# Substitutions in a minibinder for a bacterial response regulator domain

A lysine sits beside a cluster of aspartates at one end of the site on this target, a bacterial response regulatory domain-containing protein. Nearby, a helix presents both hydrophobic and acidic side chains. The starting design was a helical minibinder of 86 residues.

Target sequence: MTKLPKLLIIDDDAHLRESLAEVLELDGFECHQAGAAKEGIFAAQKIEPEVVIMDIQLPDSSGFQICQELRKRSKTMILIMMTGRFLSSEEKKQGFELGADEYITKPFDLAELSARIKQLLSRNASHG

Starting binder: MEEERRRIRERLERFVERLRELERRNPSLEEFRELLREMGREFNEGIRGLDESEREFIKYIRRERFRAWRRLPDREERREIFSFLI

Co-folded model of the target and the binder:
């Protein structure tokens, strides 16, 4: 049996976080959740997820700092930044330099997000 | 801009009121779906007129929409409607 890819959602909006986890589980992911940056980093260490979706704006830290921290721990972890606002080209460049693989802006299309995650996971496996 | 943001907030709150009223009436599934889709379109259009200072209001509206969304009986249907709610 093939194990489902592990996905961690770090977002302080509990209603969005919980609902997103539910629908992504239907798309074939084993979803885990964290409501804050410290919780998220601890969860990533324990779970070793293949994918992390993190909100840029968190109560205890910025998502950029989490992205940098997680990239130090894994070169293959897929890091997706989630934001409630459009980012400038400079801000996007900064995030990619810190190790982000993708940005999504709320509101977003679930099918597009799920397909992109699967594409990124498939690309990693092909180069493996 | 403040007046426009206030109008947006009031409109979104009226949708929450409509949602609660509909829930009390034991609506047909199609009525429920259509209201959730309408709210989603209005929310997506409205948040262009809101900024980050409205984060807590946006979370409040999202909470009310997801509360109602969770009452839909079918998980596949909830998945299909999800994008109208975010």
């Amino acid at each position: 049996m093939t194990k489902l890819p592990k996905l961690l959602i770090i977002d302080d909006d509990a209603h969005l976080r919980e609902s997103l986890a539910e629908v992504l589980e239907l798309d074939g992911f084993e979803c885990h959740q964290a409501g804050a940056a410290k919780e998220g980093i601890f969860a990533a260490q324990k779970i070793e997820p293949e994918v992390v979706i993190m909100d840029i704006q968190l109560p205890d830290s910025s998502g950029f700092q989490i992205c940098q921290e997680l990239r130090k721990r894994s070169k293959t972890m897929i890091l997706i930044m989630m934001t409630g606002r459009f980012l400038s080209s400079e801000e996007k460049k900064q995030g990619f330099e810190l190790g982000a693989d993708e940005y999504i802006t709320k509101p977003f299309d679930l099918a597009e997000l799920s397909a992109r995650i699967k594409q990124l996971l498939s690309r990693n496996a092909s180069h493996g | 801009m403040e007046e426009e943001r206030r109008r947006i907030r009031e409109r979104l709150e009226r949708f929450v009121e409509r949602l609660r009223e509909l829930e009390r009436r034991n609506p047909s599934l199609e009525e429920f779906r259509e209201l959730l889709r309408e709210m989603g379109r209005e929310f997506n259009e409205g948040i262009r007129g809101l900024d980050e200072s409205e984060r807590e209001f946006i979370k409040y509206i999202r909470r009310e929409r997801f509360r109602a969304w969770r009452r839909l009986p079918d998980r596949e249907e909830r998945r299909e409607i999800f994008s109208f709610l975010i």

All structures and outcomes here were computed rather than measured, so every statement about binding is a prediction.

## Trial 1: Leucine in place of Phe32, methionine in place of Arg65

The predicted interaction with the target benefited from this pair, which was carried forward. Neither position touched the target steadily, before or after. Elsewhere, binder Arg62 and Arg79 gained packing against target Leu16 and Leu110 respectively, while binder Glu52 stopped packing against target Gln57. The effect was presumably indirect and cannot be credited to either substitution alone.

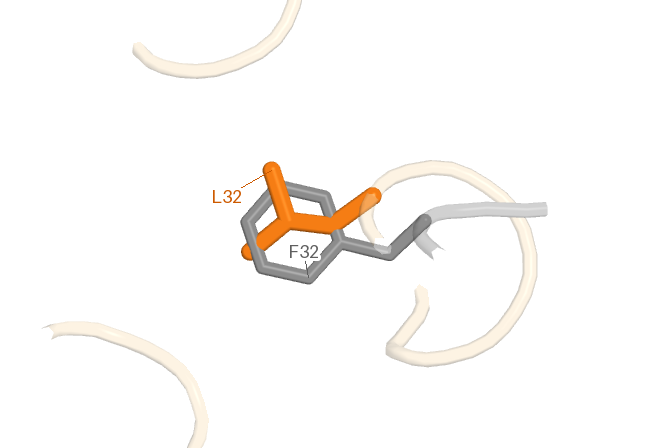
Leucine in place of Phe32, old side chain gray and new orange, with no target residue (otherwise blue) near enough to draw. Only one of the repeated predictions is pictured each time, with dashes for its possible hydrogen bonds; the text goes by what most predictions agree on, which may be fewer bonds.

## Trial 2: Tyrosine in place of Ile86

Tyrosine loosened the binder's modelled hold relative to the running best. It kept isoleucine's contacts with target Leu16 and Phe108 and reached Lys106, but lost a backbone hydrogen bond to Phe108. The bulky ring may have displaced the binder's tail.

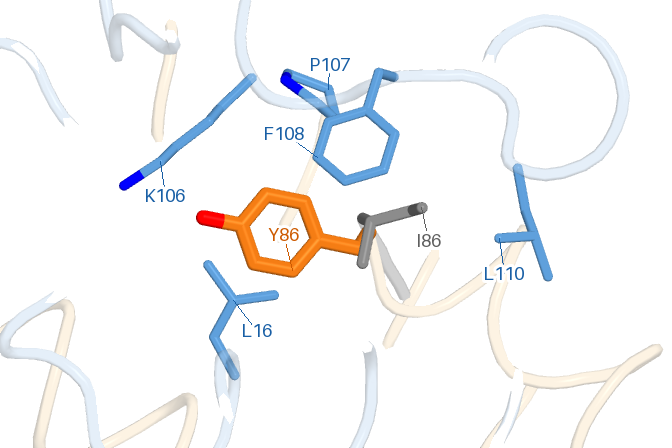
Tyrosine in place of Ile86, with target Leu16, Lys106 and Phe108.

## Trial 3: Histidine in place of Asn44

Predicted binding with histidine remained comparable, and the running best stood. Both side chains rested against target Pro107. An added hydrogen bond from binder Ser83 to the backbone of target Leu110 brought no evident advantage.

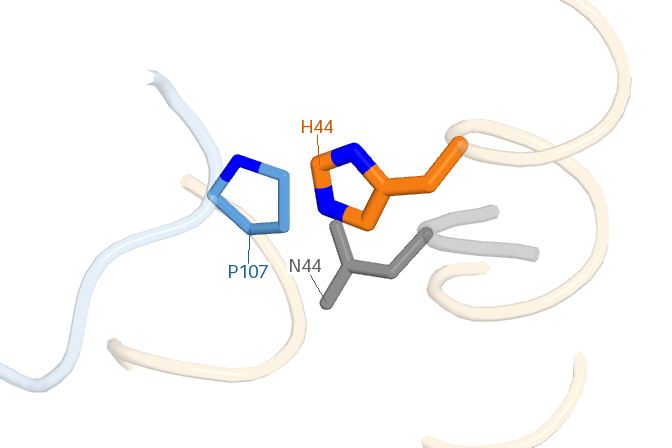
Histidine in place of Asn44, with target Pro107.

## Trial 4: Asparagine in place of Arg78

For the asparagine variant, computed affinity declined. The short, neutral side chain lost arginine's salt bridge to target Glu22. Binder Trp69 and Arg79 also lost some packing on that target helix, suggesting that the bridge steadied its neighbours.

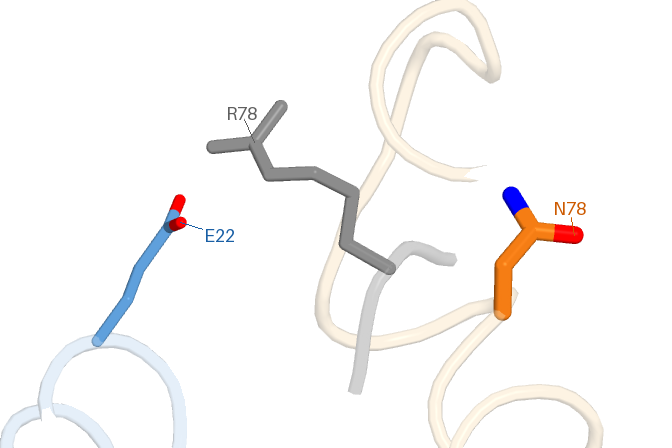
Asparagine in place of Arg78, with target Glu22.

## Trial 5: Methionine in place of Ser83

Here methionine lowered predicted binding. Serine had only grazed target Leu110, and methionine found no lasting contact. Space may be tight, although these contacts alone explain little.

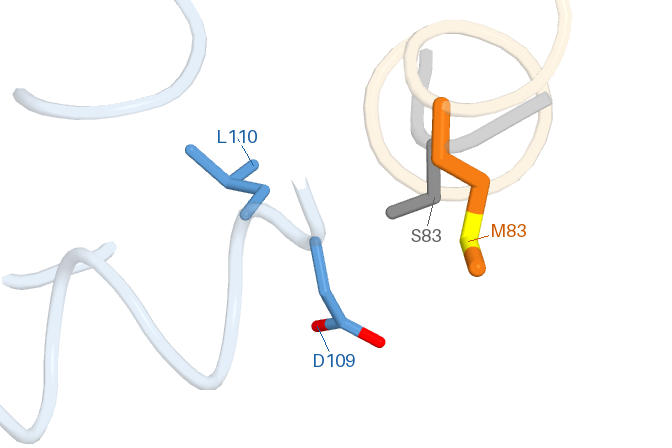
Methionine in place of Ser83, with target Asp109 and Leu110.

## Trial 6: Arginine in place of Glu52

The modelled interaction was essentially unaffected by this charge reversal, which was not kept. Glutamate had formed a hydrogen bond with target Gln57 and a salt bridge with target Arg85. Arginine leaned on Gln57 and put a like charge near Arg85, so that bridge probably contributed little.

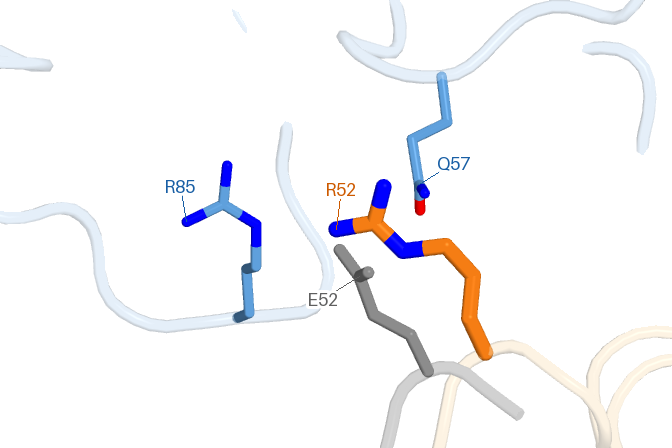
Arginine in place of Glu52, with target Gln57 and Arg85.

## Trial 7: Tryptophan in place of Arg62

Tryptophan made the predicted hold far looser. Arginine had paired with target Asp13 and packed against Leu16, despite the target's positive Lys106 nearby. The variant could not be placed reliably, perhaps because a broad, neutral ring suits this charged spot poorly.

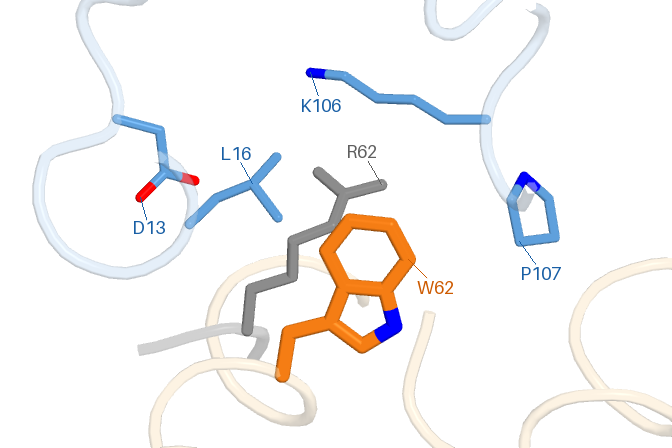
Tryptophan in place of Arg62, with target Asp13, Leu16 and Lys106.

## Trial 8: Serine in place of Glu52

Computed binding with serine remained comparable, and glutamate stayed. Serine gave up the contacts with target Gln57 and Arg85, again suggesting that this binder loop position carried little load.

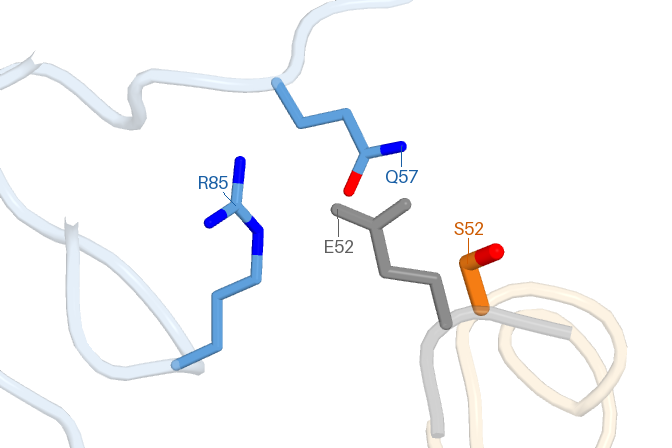
Serine in place of Glu52, with target Gln57 and Arg85.

## Trial 9: Glutamate in place of Arg78

For the glutamate variant, predicted affinity declined sharply, and its position on the target was uncertain. An acid replacing the salt-bridge partner of target Glu22 plausibly turned attraction into repulsion.

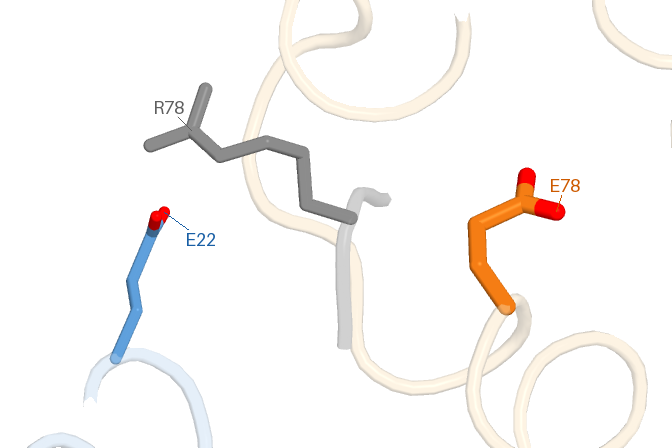
Glutamate in place of Arg78, overlaid on the earlier design's pose, with target Glu22.

## Trial 10: Isoleucine in place of Glu52, phenylalanine in place of Arg78

Here two hydrophobic substitutions greatly lowered predicted binding, leaving no dependable arrangement of the complex. They removed the charges that had paired with target Arg85 and Glu22. Earlier trials made binder position 78 the likelier cause, but this one did not separate the two.

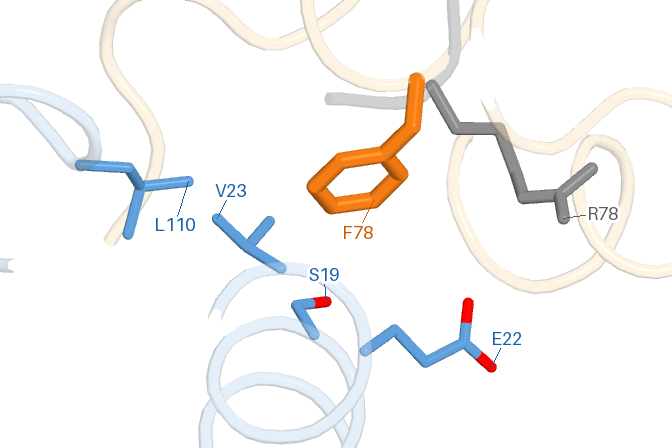
Phenylalanine in place of Arg78, with target Ser19, Glu22, Val23 and Leu110.

## Trial 11: Glycine in place of Ser28

The computed interaction was largely unaffected by glycine, which was not retained. Neither residue in this binder loop made regular contact with the target.

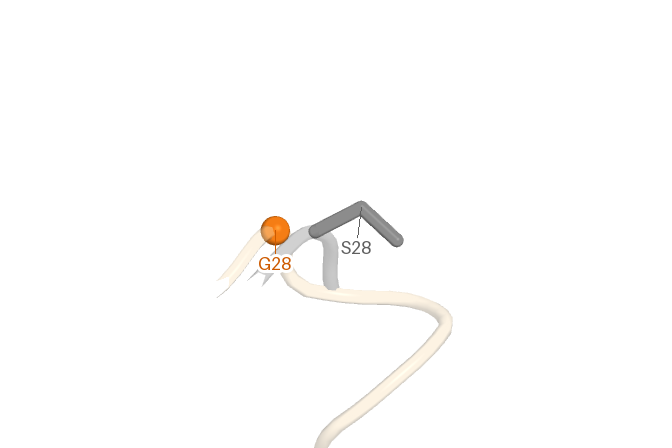
Glycine in place of Ser28, with no target residue close enough to show.

## Trial 12: Threonine in place of Ile86

Threonine tightened the modelled hold and joined the running best. It kept the packing and backbone hydrogen bond with target Phe108 but lost contact with target Leu16, while binder Phe82 gained contact with Phe108. A small branched residue may let the tail settle where tyrosine could not.

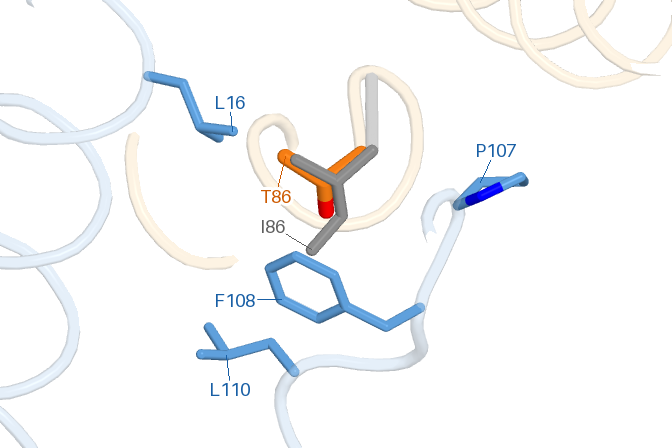
Threonine in place of Ile86, with target Leu16, Pro107, Phe108 and Leu110.

## Trial 13: Proline in place of Glu17

Predicted binding with proline remained comparable, and the running best was unchanged. Proline often disrupts helices, but this position in the binder's first helix engaged the target in neither version.

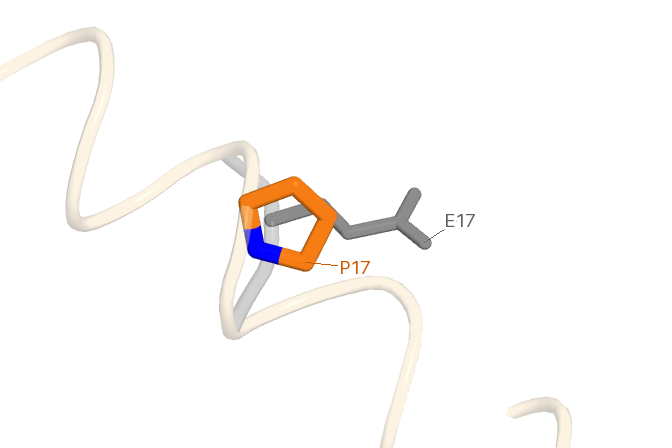
Proline in place of Glu17, with no target residue near enough to appear.

## Trial 14: Phenylalanine in place of Ser83

For the phenylalanine variant, expected affinity declined. Where serine had brushed target Leu110, the ring reached target Pro107, Phe108 and Asp109, and binder Thr86 gained a hydrogen bond. However, binder Trp69 and Arg70 lost contact with target Glu22, as did binder Arg79 with target Leu110. As with methionine, bulk may have disturbed the fit.

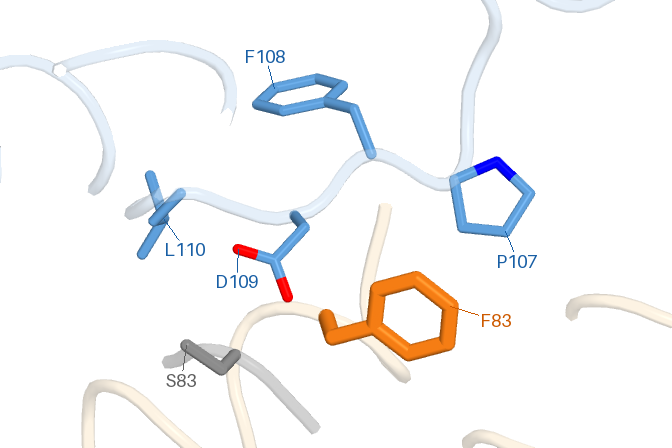
Phenylalanine in place of Ser83, with target Pro107 through Leu110.

## Trial 15: Lysine in place of Arg62

Here lysine lowered predicted binding steeply, and no reliable placement emerged. Positive charge alone was apparently insufficient. Arginine's reach and flat guanidinium group may be needed to engage target Asp13 while lying against target Leu16.

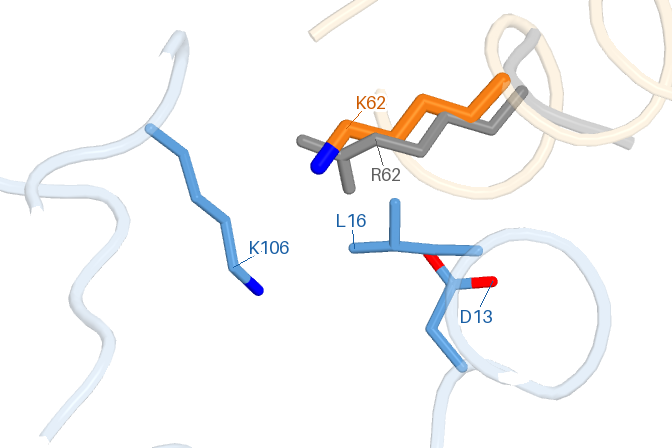
Lysine in place of Arg62, with target Asp13, Leu16 and Lys106.

## Trial 16: Glutamine in place of Asn44

The predicted interaction benefited from glutamine, which was carried forward. It touched target Pro107 as asparagine and histidine had, and binder Thr86 gained a hydrogen bond to the backbone of target Phe108. The longer, flexible amide may fit better, though its own contacts do not explain the gain.

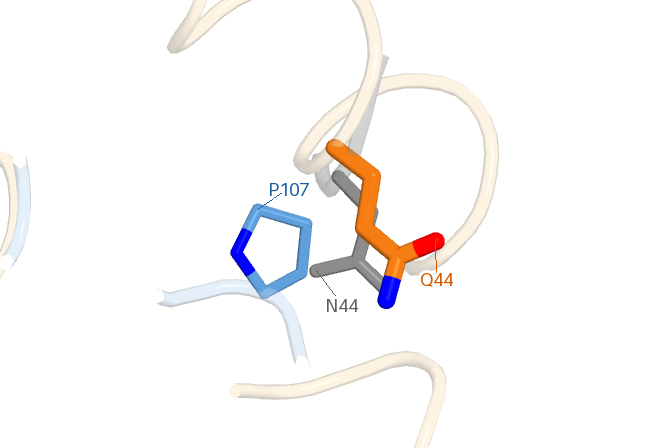
Glutamine in place of Asn44, with target Pro107.

## Trial 17: Isoleucine in place of Leu72, lysine in place of Arg78

This pair left the modelled hold neither tighter nor looser and was not kept. Binder position 72 stayed off the interface, and lysine preserved the salt bridge to target Glu22, although binder Arg79 lost contact with target Val23. Position 78 thus seemed to accept either positive side chain.

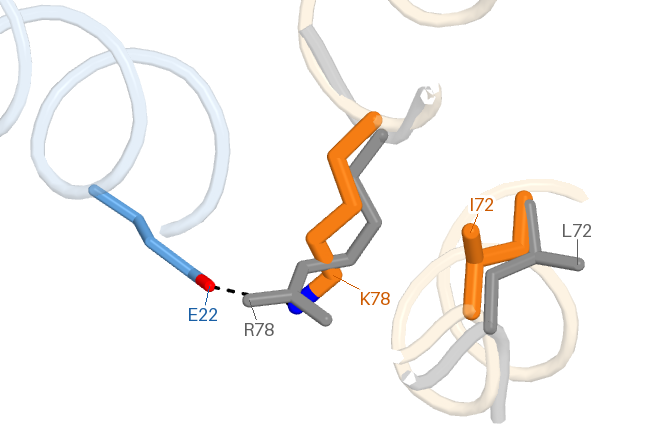
Lysine in place of Arg78 and isoleucine in place of Leu72, with target Glu22.

## Trial 18: Valine in place of Phe66, phenylalanine in place of Arg79

Computed binding after these substitutions deteriorated greatly, with no trustworthy model of the complex. Phe66 had covered target His15, Leu16 and Ser19. Arg79 had lain across target Val23, Leu26 and Leu110 and paired with Asp27. Losing the ring, the charge or both could have been responsible.

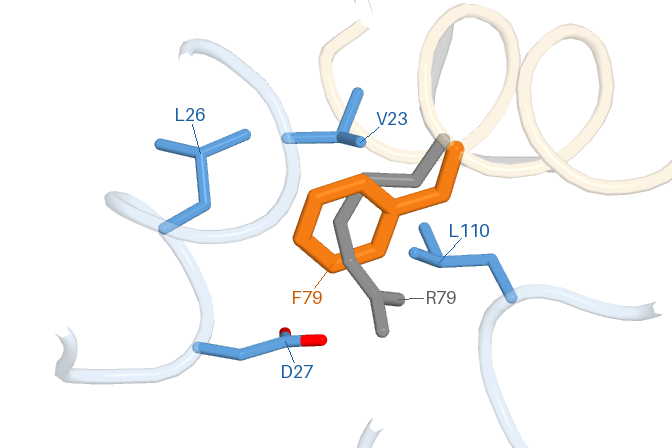
Phenylalanine in place of Arg79, overlaid on the earlier design's pose, with target Val23, Leu26, Asp27 and Leu110.

## Trial 19: Glutamate in place of Arg62, glutamine in place of Arg75

For this variant, predicted affinity declined markedly. Glutamine kept arginine's contact with target Leu26, whereas glutamate replaced the salt bridge to target Asp13 with a like-charge encounter. Binder Arg79, Phe82 and Ser83 each lost a contact too. Repulsion fits the earlier sensitivity of position 62, though neither substitution was tested alone.

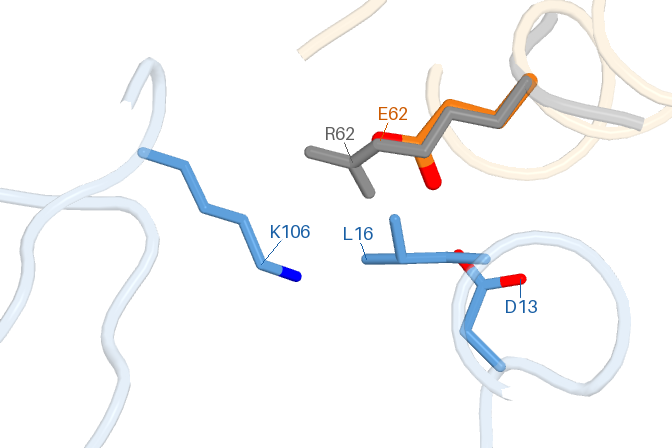
Glutamate in place of Arg62, with target Asp13, Leu16 and Lys106.

## The overall best design

The best design came from trial 16 and was predicted to bind far better than the start, with a confidently modelled interface. It carried leucine in place of Phe32, glutamine in place of Asn44, methionine in place of Arg65 and threonine in place of Ile86.

Final binder: MEEERRRIRERLERFVERLRELERRNPSLEELRELLREMGREFQEGIRGLDESEREFIKYIRREMFRAWRRLPDREERREIFSFLT

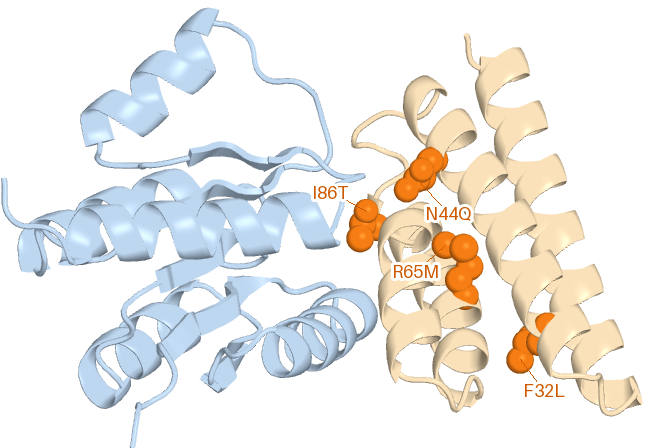
The final complex, with the target pale blue, the binder pale orange and side chains that differ from the start as orange spheres.

## What this target wants from a binder

The predictions favored positive side chains facing the target's acids: arginine at binder position 62 for target Asp13, and arginine or apparently lysine at 78 for target Glu22. Binder Phe66, Trp69, Arg79 and Phe82 covered the target helix, and binder Arg55 and Lys59 paired with target Asp12, though none was tested alone.

Along the target loop around Pro107 and Phe108, the models preferred glutamine at binder position 44, a small serine at 83 and threonine at 86, hydrogen-bonded to the target backbone. Binder position 52 was tolerant. The predictions argued against bulk at 83, a large ring at 86, loss of positive charge at 78 and every tested replacement for Arg62, even lysine.